The target was a DUF3024 domain-containing protein from Vibrio: MSVSQMAIGRLYKSIELLCGQRNANVSVELGKCLYEPLEDGIELYQAHFLLDSQHSEYTSPVAKISYDSQSQLWQFYVPKSGDDELTWVPYQALPTTNNLENILDLLESDPSGCFWS

The starting binder was a nanobody, numbered here sequentially along its chain: DVQLVESGGGLVNPGGSLRLSCAASGRTESINYMGWFRQAPGKEREFVVAINRFDYSFDAVSLEGRFTISRDNAKNTVYLQINSLRPEDTAVYYCASRGGRIGYSFFDEDYYDYWGQGTLVTVSS

This is the structural model for those sequences.
Amino acid sequence: MSVSQMAIGRLYKSIELLCGQRNANVSVELGKCLYEPLEDGIELYQAHFLLDSQHSEYTSPVAKISYDSQSQLWQFYVPKSGDDELTWVPYQALPTTNNLENILDLLESDPSGCFWS
Amino acid sequence: DVQLVESGGGLVNPGGSLRLSCAASGRTESINYMGWFRQAPGKEREFVVAINRFDYSFDAVSLEGRFTISRDNAKNTVYLQINSLRPEDTAVYYCASRGGRIGYSFFDEDYYDYWGQGTLVTVSS
Repeated sequence: MSVSQMAIGRLYKSIELLCGQRNANVSVELGKCLYEPLEDGIELYQAHFLLDSQHSEYTSPVAKISYDSQSQLWQFYVPKSGDDELTWVPYQALPTTNNLENILDLLESDPSGCFWS
Repeated sequence: DVQLVESGGGLVNPGGSLRLSCAASGRTESINYMGWFRQAPGKEREFVVAINRFDYSFDAVSLEGRFTISRDNAKNTVYLQINSLRPEDTAVYYCASRGGRIGYSFFDEDYYDYWGQGTLVTVSS
């Protein structure tokens, strides 16, 4: 298994844990952490459910994480603010890192309150 | 929608091997995860293994790597290879799938949208 394959597999496991822990501890009215797997990463979303529905009424984008095999760096993106269409832009405080835990820690701590609405 | 049909169950001797199949039909391009669960008599259904659309797979640690999932995209089929079978592996094995975005652990049966009918594996004692 290549370095990229091991890194992406580790990302999937980490995001499963992050979403699972968040969703176990957060009421449905506050939104659910969801992700979409990508070939080289994941996209994170937050889903909001109406009280009378088991299906989300809307989702909002949270972040995108991808692995660049050439640089061996993680790329960390956030949604461009103010746009109706989703555009991923680098997260200015940490656009890249060689340590996935740096991104996961930011998502968990949310120090500026920007990831989870 | 997605329909799942399992096959390959049967009676096997301890130490033997068995390969289960799960054929998916319908809107299979939307599937992000497929997995196998099992339910032994008198027990709750438990997670065995799952694979995502990019061929990353995850197994239950307690099964000690004896259960391997693989996928044939051309046939929309996943396989469960069960090796070194033990009497405690006797169970109905269910195939399940999840499309769309994923918010709970793939270990959690409540997160899967579609289920097969199950196939019985009996390991003689």

All structures and binding outcomes described here were computed, not measured.

The first step changed binder arginine 101 to aspartate and glycine 103 to lysine, both in CDR3, and predicted binding was greatly reduced. Arg101 had rested against target Leu34, Tyr35, Glu36 and Tyr45 and hydrogen-bonded to target Thr59, while the Gly103 backbone had bonded to target Asn23. The variant could not be placed reliably, so its contacts were unknown. An aspartate near the target's acidic Glu36 may have been repelled, but either edit could have been responsible. The starting design remained the template, the best design so far and the basis for the next edits.

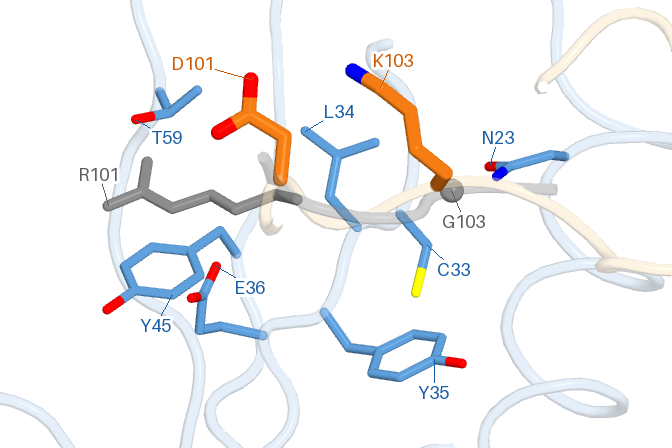
Arginine 101 to aspartate and glycine 103 to lysine, overlaid on the template's pose near target Asn23, Tyr35 and Glu36, with old side chains gray, new ones orange and target residues blue. Each close-up shows one of several predicted models, with close polar atoms joined by dashes; the text goes by what most predictions agree on, which may be fewer bonds.

Next, binder asparagine 32 to threonine in CDR1, together with glycine 103 to tyrosine, was predicted to be deleterious. Asn32 had touched target Pro37, and Gly103 had bonded to target Asn23. No dependable pose emerged to show what replaced these contacts, although a bulky ring may have been hard to fit where glycine had been. Neither edit was kept.

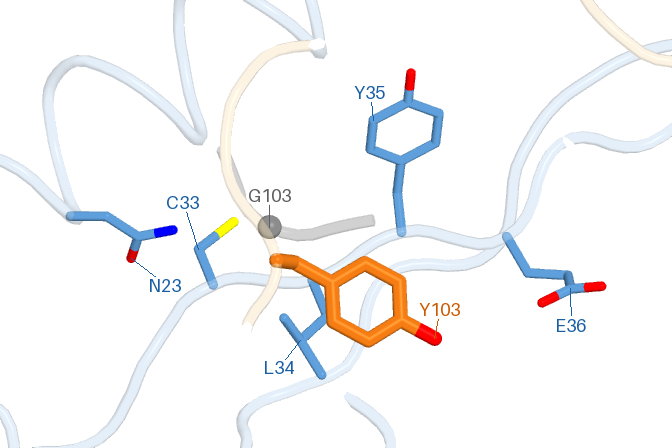
Glycine 103 to tyrosine, overlaid on the template's pose beside target Asn23, Leu34 and Tyr35.

Changing binder phenylalanine 106 to leucine in CDR3 improved predicted binding. Both residues lay against target Glu16 and bonded to it through their backbone, so the local contacts did not explain the gain. Elsewhere, binder Tyr56 traded target Gln5 and Ile8 for Lys13 and a hydrogen bond to the Gly9 backbone. Binder Phe58 reached target Glu16, and binder Arg101 left target Glu36. The smaller side chain may have let the loops settle differently. This variant became the template.

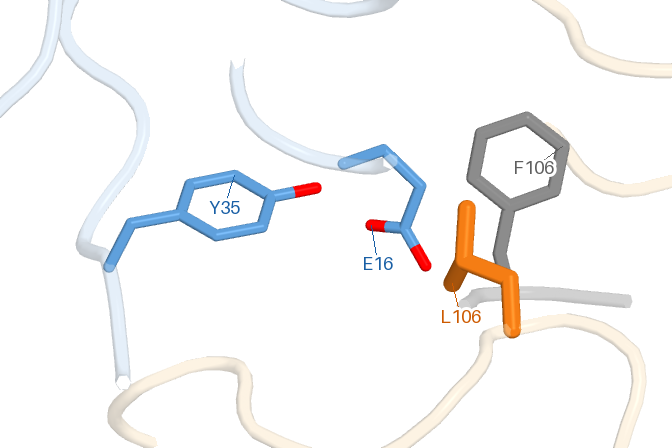
Phenylalanine 106 to leucine, with target Glu16 and Tyr35.

With phenylalanine 54 to serine and phenylalanine 58 to methionine in the binder's CDR2, the modelled interface deteriorated sharply. Phe54 had covered target Pro37, Leu38 and Glu39, and Phe58 had leaned on Tyr12, Lys13 and Glu16 of a target helix. The variant had no trustworthy pose. Removing both rings probably sacrificed much buried surface, and the pair was discarded.

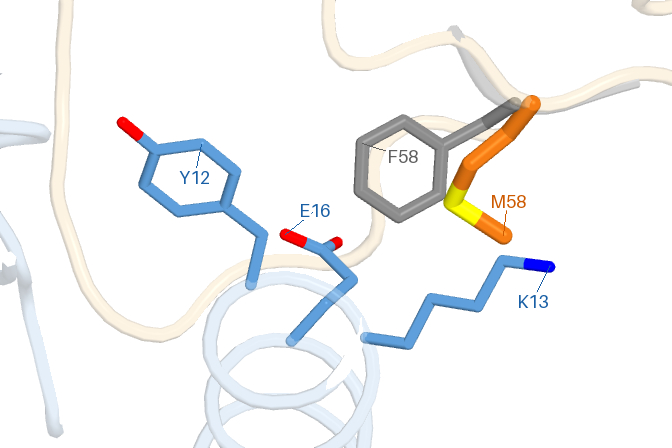
Phenylalanine 58 to methionine, overlaid on the template's pose beside target Tyr12, Lys13 and Glu16.

The fifth step combined binder asparagine 52 to tyrosine in CDR2 with glycine 103 to isoleucine, and predicted binding was greatly improved. Asn52 had only grazed target Tyr12 and Pro37, whereas Tyr52 pressed against both and against target Tyr35, to which it also hydrogen-bonded. Gly103 had by then been making only faint contacts. Ile103 lay on target Tyr35 and Pro37 and formed a backbone-to-backbone hydrogen bond with Tyr35, the kind that joins neighbouring strands. In the starting design, binder Ile102 had supplied that bond.

The pose shifted as well. Binder Tyr56 regained target Gln5 and Ile8 but lost its bond to Gly9, and binder Phe58 reached target Leu17. In CDR1, Asn32 loosened from target Pro37 and Tyr33 lost its bond to target Tyr35. The two new side chains plausibly buried a shared nonpolar patch, though their contributions could not be separated. Both entered the template.

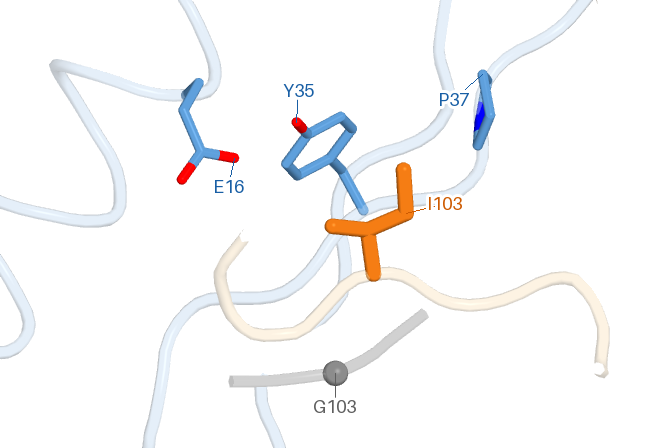
Glycine 103 to isoleucine near target Glu16, Tyr35 and Pro37, with the earlier binder overlaid on the new pose.

Binder serine 57 to threonine in CDR2, paired with phenylalanine 107 to valine in CDR3, was predicted to be beneficial. Position 57 only brushed target Lys13 before and after. Phe107 had rested on target Gly20, while Val107 scarcely reached target Glu16. These contacts offered no clear reason for the gain. Both edits were carried forward.

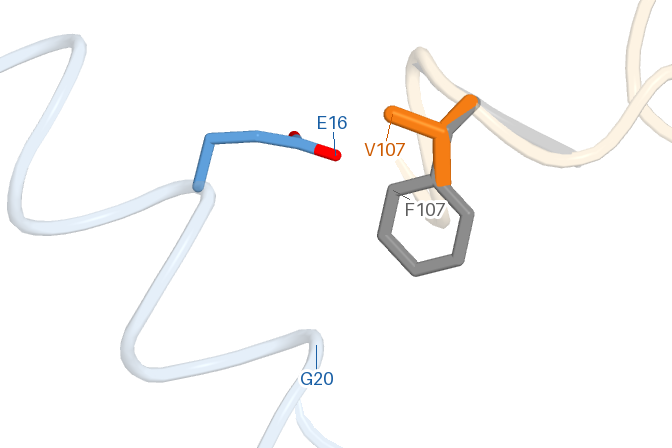
Phenylalanine 107 to valine, with target Glu16 and Gly20.

After binder phenylalanine 58 to leucine and isoleucine 102 to arginine, predicted binding was essentially unchanged. Leu58 held target Lys13 and Glu16 but lost Leu17. In CDR3, Arg102 kept the isoleucine's contacts with target Leu34 and Tyr45, adding a salt bridge to Glu36 and a hydrogen bond to Thr59. Binder Ser105 and Val107 also gained bonds to target Glu16, as binder Leu106 stopped leaning on it. New polar bonds must repay the cost of displacing water, which may be why they brought no net gain. The template stayed as it was.

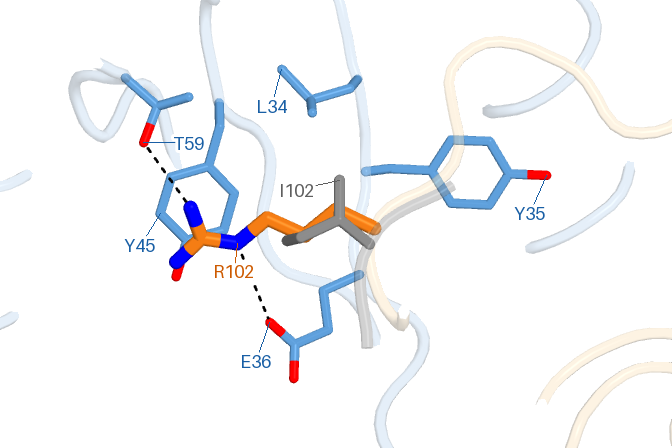
Isoleucine 102 to arginine, with target Leu34, Glu36, Tyr45 and Thr59.

The eighth step, binder phenylalanine 54 to leucine with tyrosine 104 to leucine, was predicted to be damaging. Leu54 retained target Glu39 but gave up Pro37 and Leu38. In CDR3, Leu104 touched target Leu34, as the tyrosine had, and added Lys32. Each edit removed an aromatic ring, and this step alone could not show which mattered. Neither was retained.

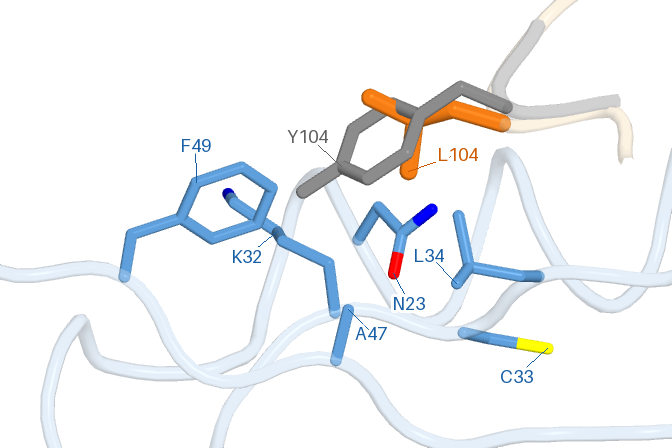
Tyrosine 104 to leucine, with target Lys32, Leu34 and their neighbours.

Made alone, binder tyrosine 104 to leucine also reduced predicted binding. Leu104 again added target Lys32 to the existing Leu34 contact, a reminder that touching more residues need not mean fitting better. The broad tyrosine ring may have covered this strand more effectively or supported the loop. This edit could therefore account for the previous loss, leaving the effect of binder Leu54 unresolved. The template kept Tyr104.

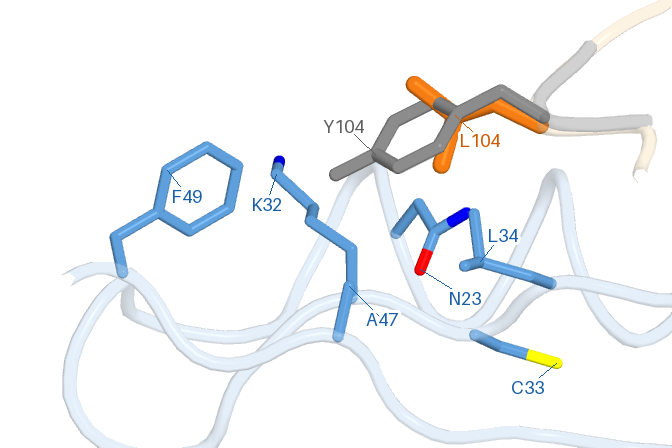
Tyrosine 104 to leucine as a single edit, among target Asn23, Lys32, Leu34, Ala47 and Phe49.

When binder phenylalanine 54 to tyrosine accompanied isoleucine 103 to glutamate, the modelled interface deteriorated severely. Tyr54 preserved the contacts with target Pro37, Leu38 and Glu39. Glu103 kept the backbone bond to target Tyr35 and the contact with Pro37, but no longer lay against Tyr35. A charge on this nonpolar patch was the likelier cause, although it was not tested alone. A new bond from binder Ser105 to target Glu16 did not compensate, and both edits were dropped.

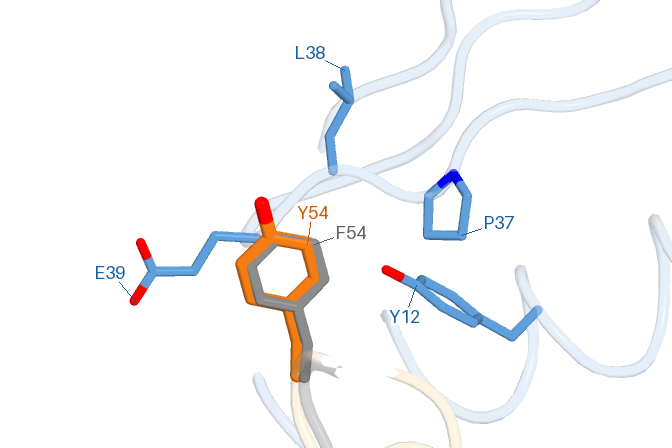
Phenylalanine 54 to tyrosine, with target Tyr12, Pro37, Leu38 and Glu39.

Binder phenylalanine 58 to histidine and serine 105 to histidine were together predicted to be strongly deleterious. His58 kept target Lys13 and Glu16 but lost Leu17, while position 105 in CDR3 stayed at the fringe of the interface. Binder Leu58 had lost the same contact in a tolerated pair, so that loss alone was a poor explanation. Histidine's polarity at 58 or its bulk at 105 may have mattered. The template was retained.

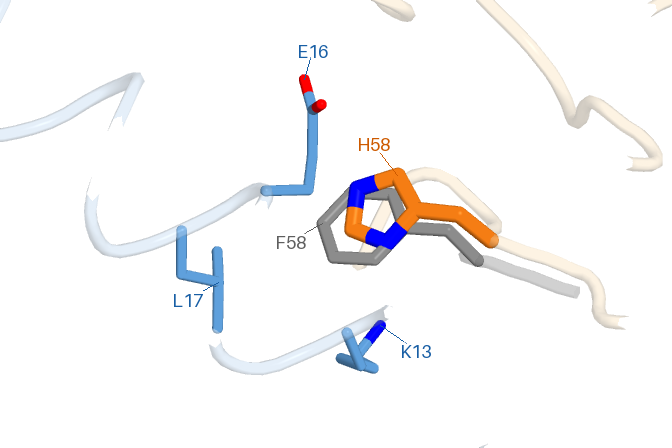
Phenylalanine 58 to histidine, with target Lys13, Glu16 and Leu17.

In the twelfth step, binder tyrosine 52 to valine and phenylalanine 54 to lysine reduced predicted binding. Val52 still met target Tyr12 and Pro37 but lost both the packing and the hydrogen bond with Tyr35. Lys54 made no lasting contact where Phe54 had spanned target Pro37 to Glu39. Binder Arg53 gained a contact with target Tyr12, apparently too little to replace two rings. The pair was set aside.

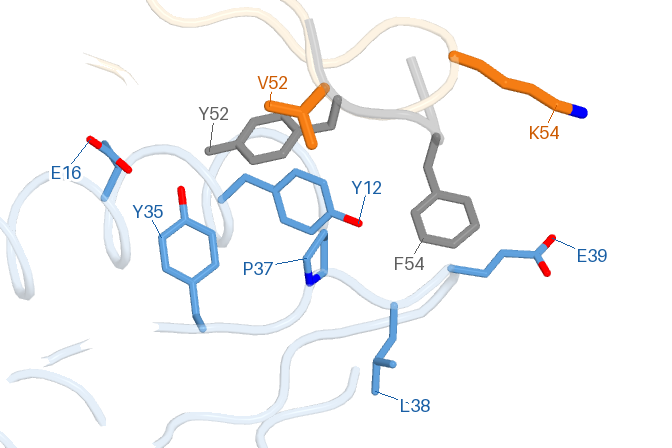
Tyrosine 52 to valine and phenylalanine 54 to lysine, with target Tyr12, Tyr35, Pro37, Leu38 and Glu39.

The single edit of binder asparagine 32 to tyrosine was predicted to be damaging. Asn32 had only skimmed target Pro37, and Tyr32 found no stable partner on the target. So small a change in contacts did not explain the result. Asn32 stayed in the template.

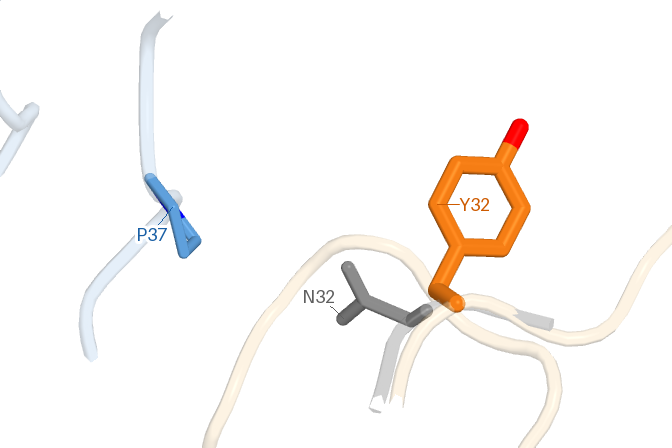
Asparagine 32 to tyrosine, with target Pro37.

Changing binder isoleucine 103 to valine was predicted to be neutral. Val103 preserved the backbone bond to target Tyr35 and the packing against Tyr35 and Pro37. Valine is one carbon smaller but similarly branched and nonpolar, which appeared sufficient here. The template kept Ile103.

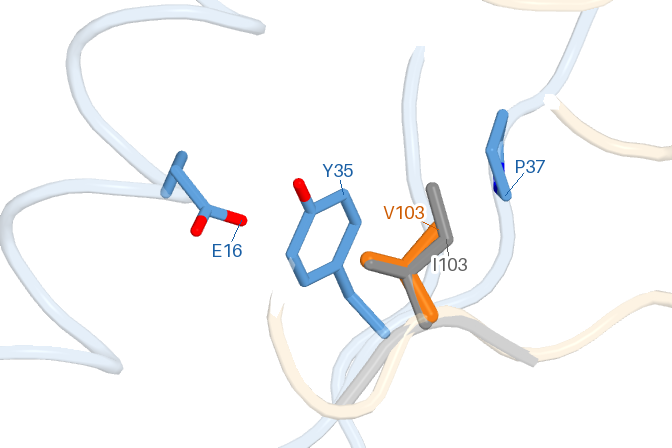
Isoleucine 103 to valine, with target Glu16, Tyr35 and Pro37.

Binder tyrosine 33 to histidine with isoleucine 102 to arginine left predicted binding about the same. Neither residue at 33 engaged the target steadily. Arg102 again kept target Leu34 and Tyr45 and added the salt bridge to Glu36 and the bond to Thr59, while binder Tyr111 bonded to target Lys32. Arginine had thus been tolerated in two different pairs without a net advantage. Neither edit was adopted.

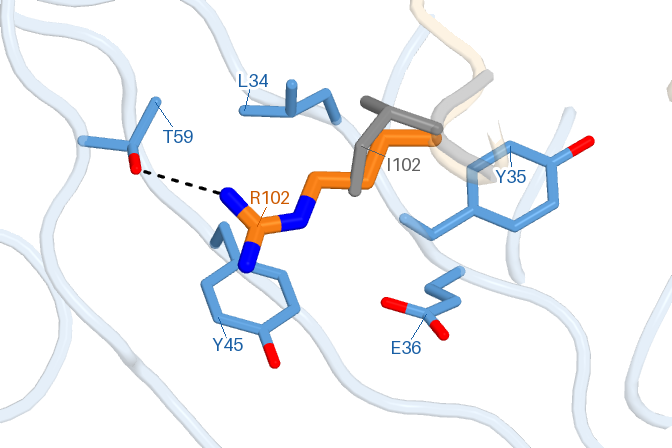
Isoleucine 102 to arginine, beside target Leu34, Tyr35, Glu36, Tyr45 and Thr59.

With binder isoleucine 103 to serine, predicted binding was greatly reduced. Ser103 kept the backbone bond and the contact with target Tyr35 but lost Pro37, so the backbone bond alone was evidently insufficient. Of the residues tried at 103, only isoleucine and valine were seen to cover both target residues, suggesting a need for a compact, branched hydrophobic side chain. The edit was rejected.

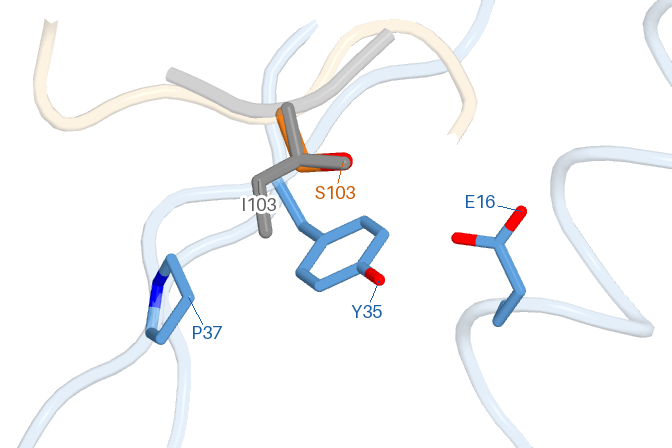
Isoleucine 103 to serine, with target Glu16, Tyr35 and Pro37.

The best design overall was the template established in the sixth step: DVQLVESGGGLVNPGGSLRLSCAASGRTESINYMGWFRQAPGKEREFVVAIYRFDYTFDAVSLEGRFTISRDNAKNTVYLQINSLRPEDTAVYYCASRGGRIIYSLVDEDYYDYWGQGTLVTVSS

It carried asparagine 52 to tyrosine, serine 57 to threonine, glycine 103 to isoleucine, phenylalanine 106 to leucine and phenylalanine 107 to valine. Its predicted binding was greatly improved over the start, and its interface was modelled with confidence.

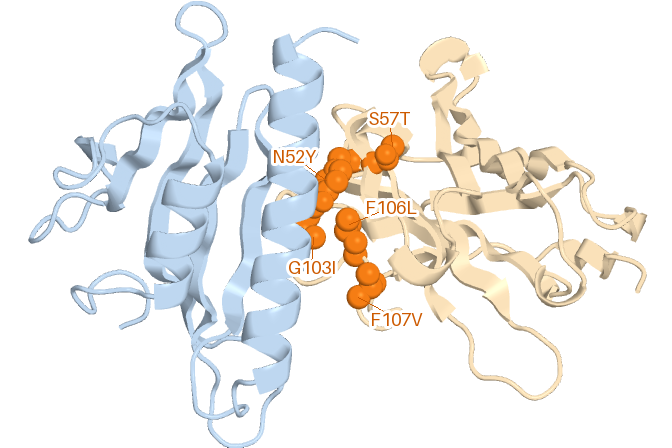
The whole final complex, with the target pale blue, the binder pale orange and side chains that differ from the start as orange spheres.

Against this target, the predictions favored nonpolar coverage of its strand residues Tyr35 and Pro37. The clearest preference was for isoleucine or valine at binder position 103, with its backbone bonded to target Tyr35 and binder Tyr52 alongside. They also favored tyrosine over leucine at binder 104, against target Leu34, and leucine over phenylalanine at binder 106, beside target Glu16. Binder Phe54 over target Pro37 to Glu39 and binder Phe58 on the target helix appeared worth keeping, though the evidence for them, as for Tyr52, Thr57 and Val107, came from paired edits. Binder Tyr56 also lay on the helix but was never varied, and binder 102 accepted isoleucine or arginine.

The predictions argued against serine at binder 103, and probably against charged residues there, as well as against tyrosine at binder 32 and replacing the CDR2 rings with small or polar side chains. On the whole, they favored well-fitted hydrophobic packing around the backbone bond over additional salt bridges and hydrogen bonds nearby.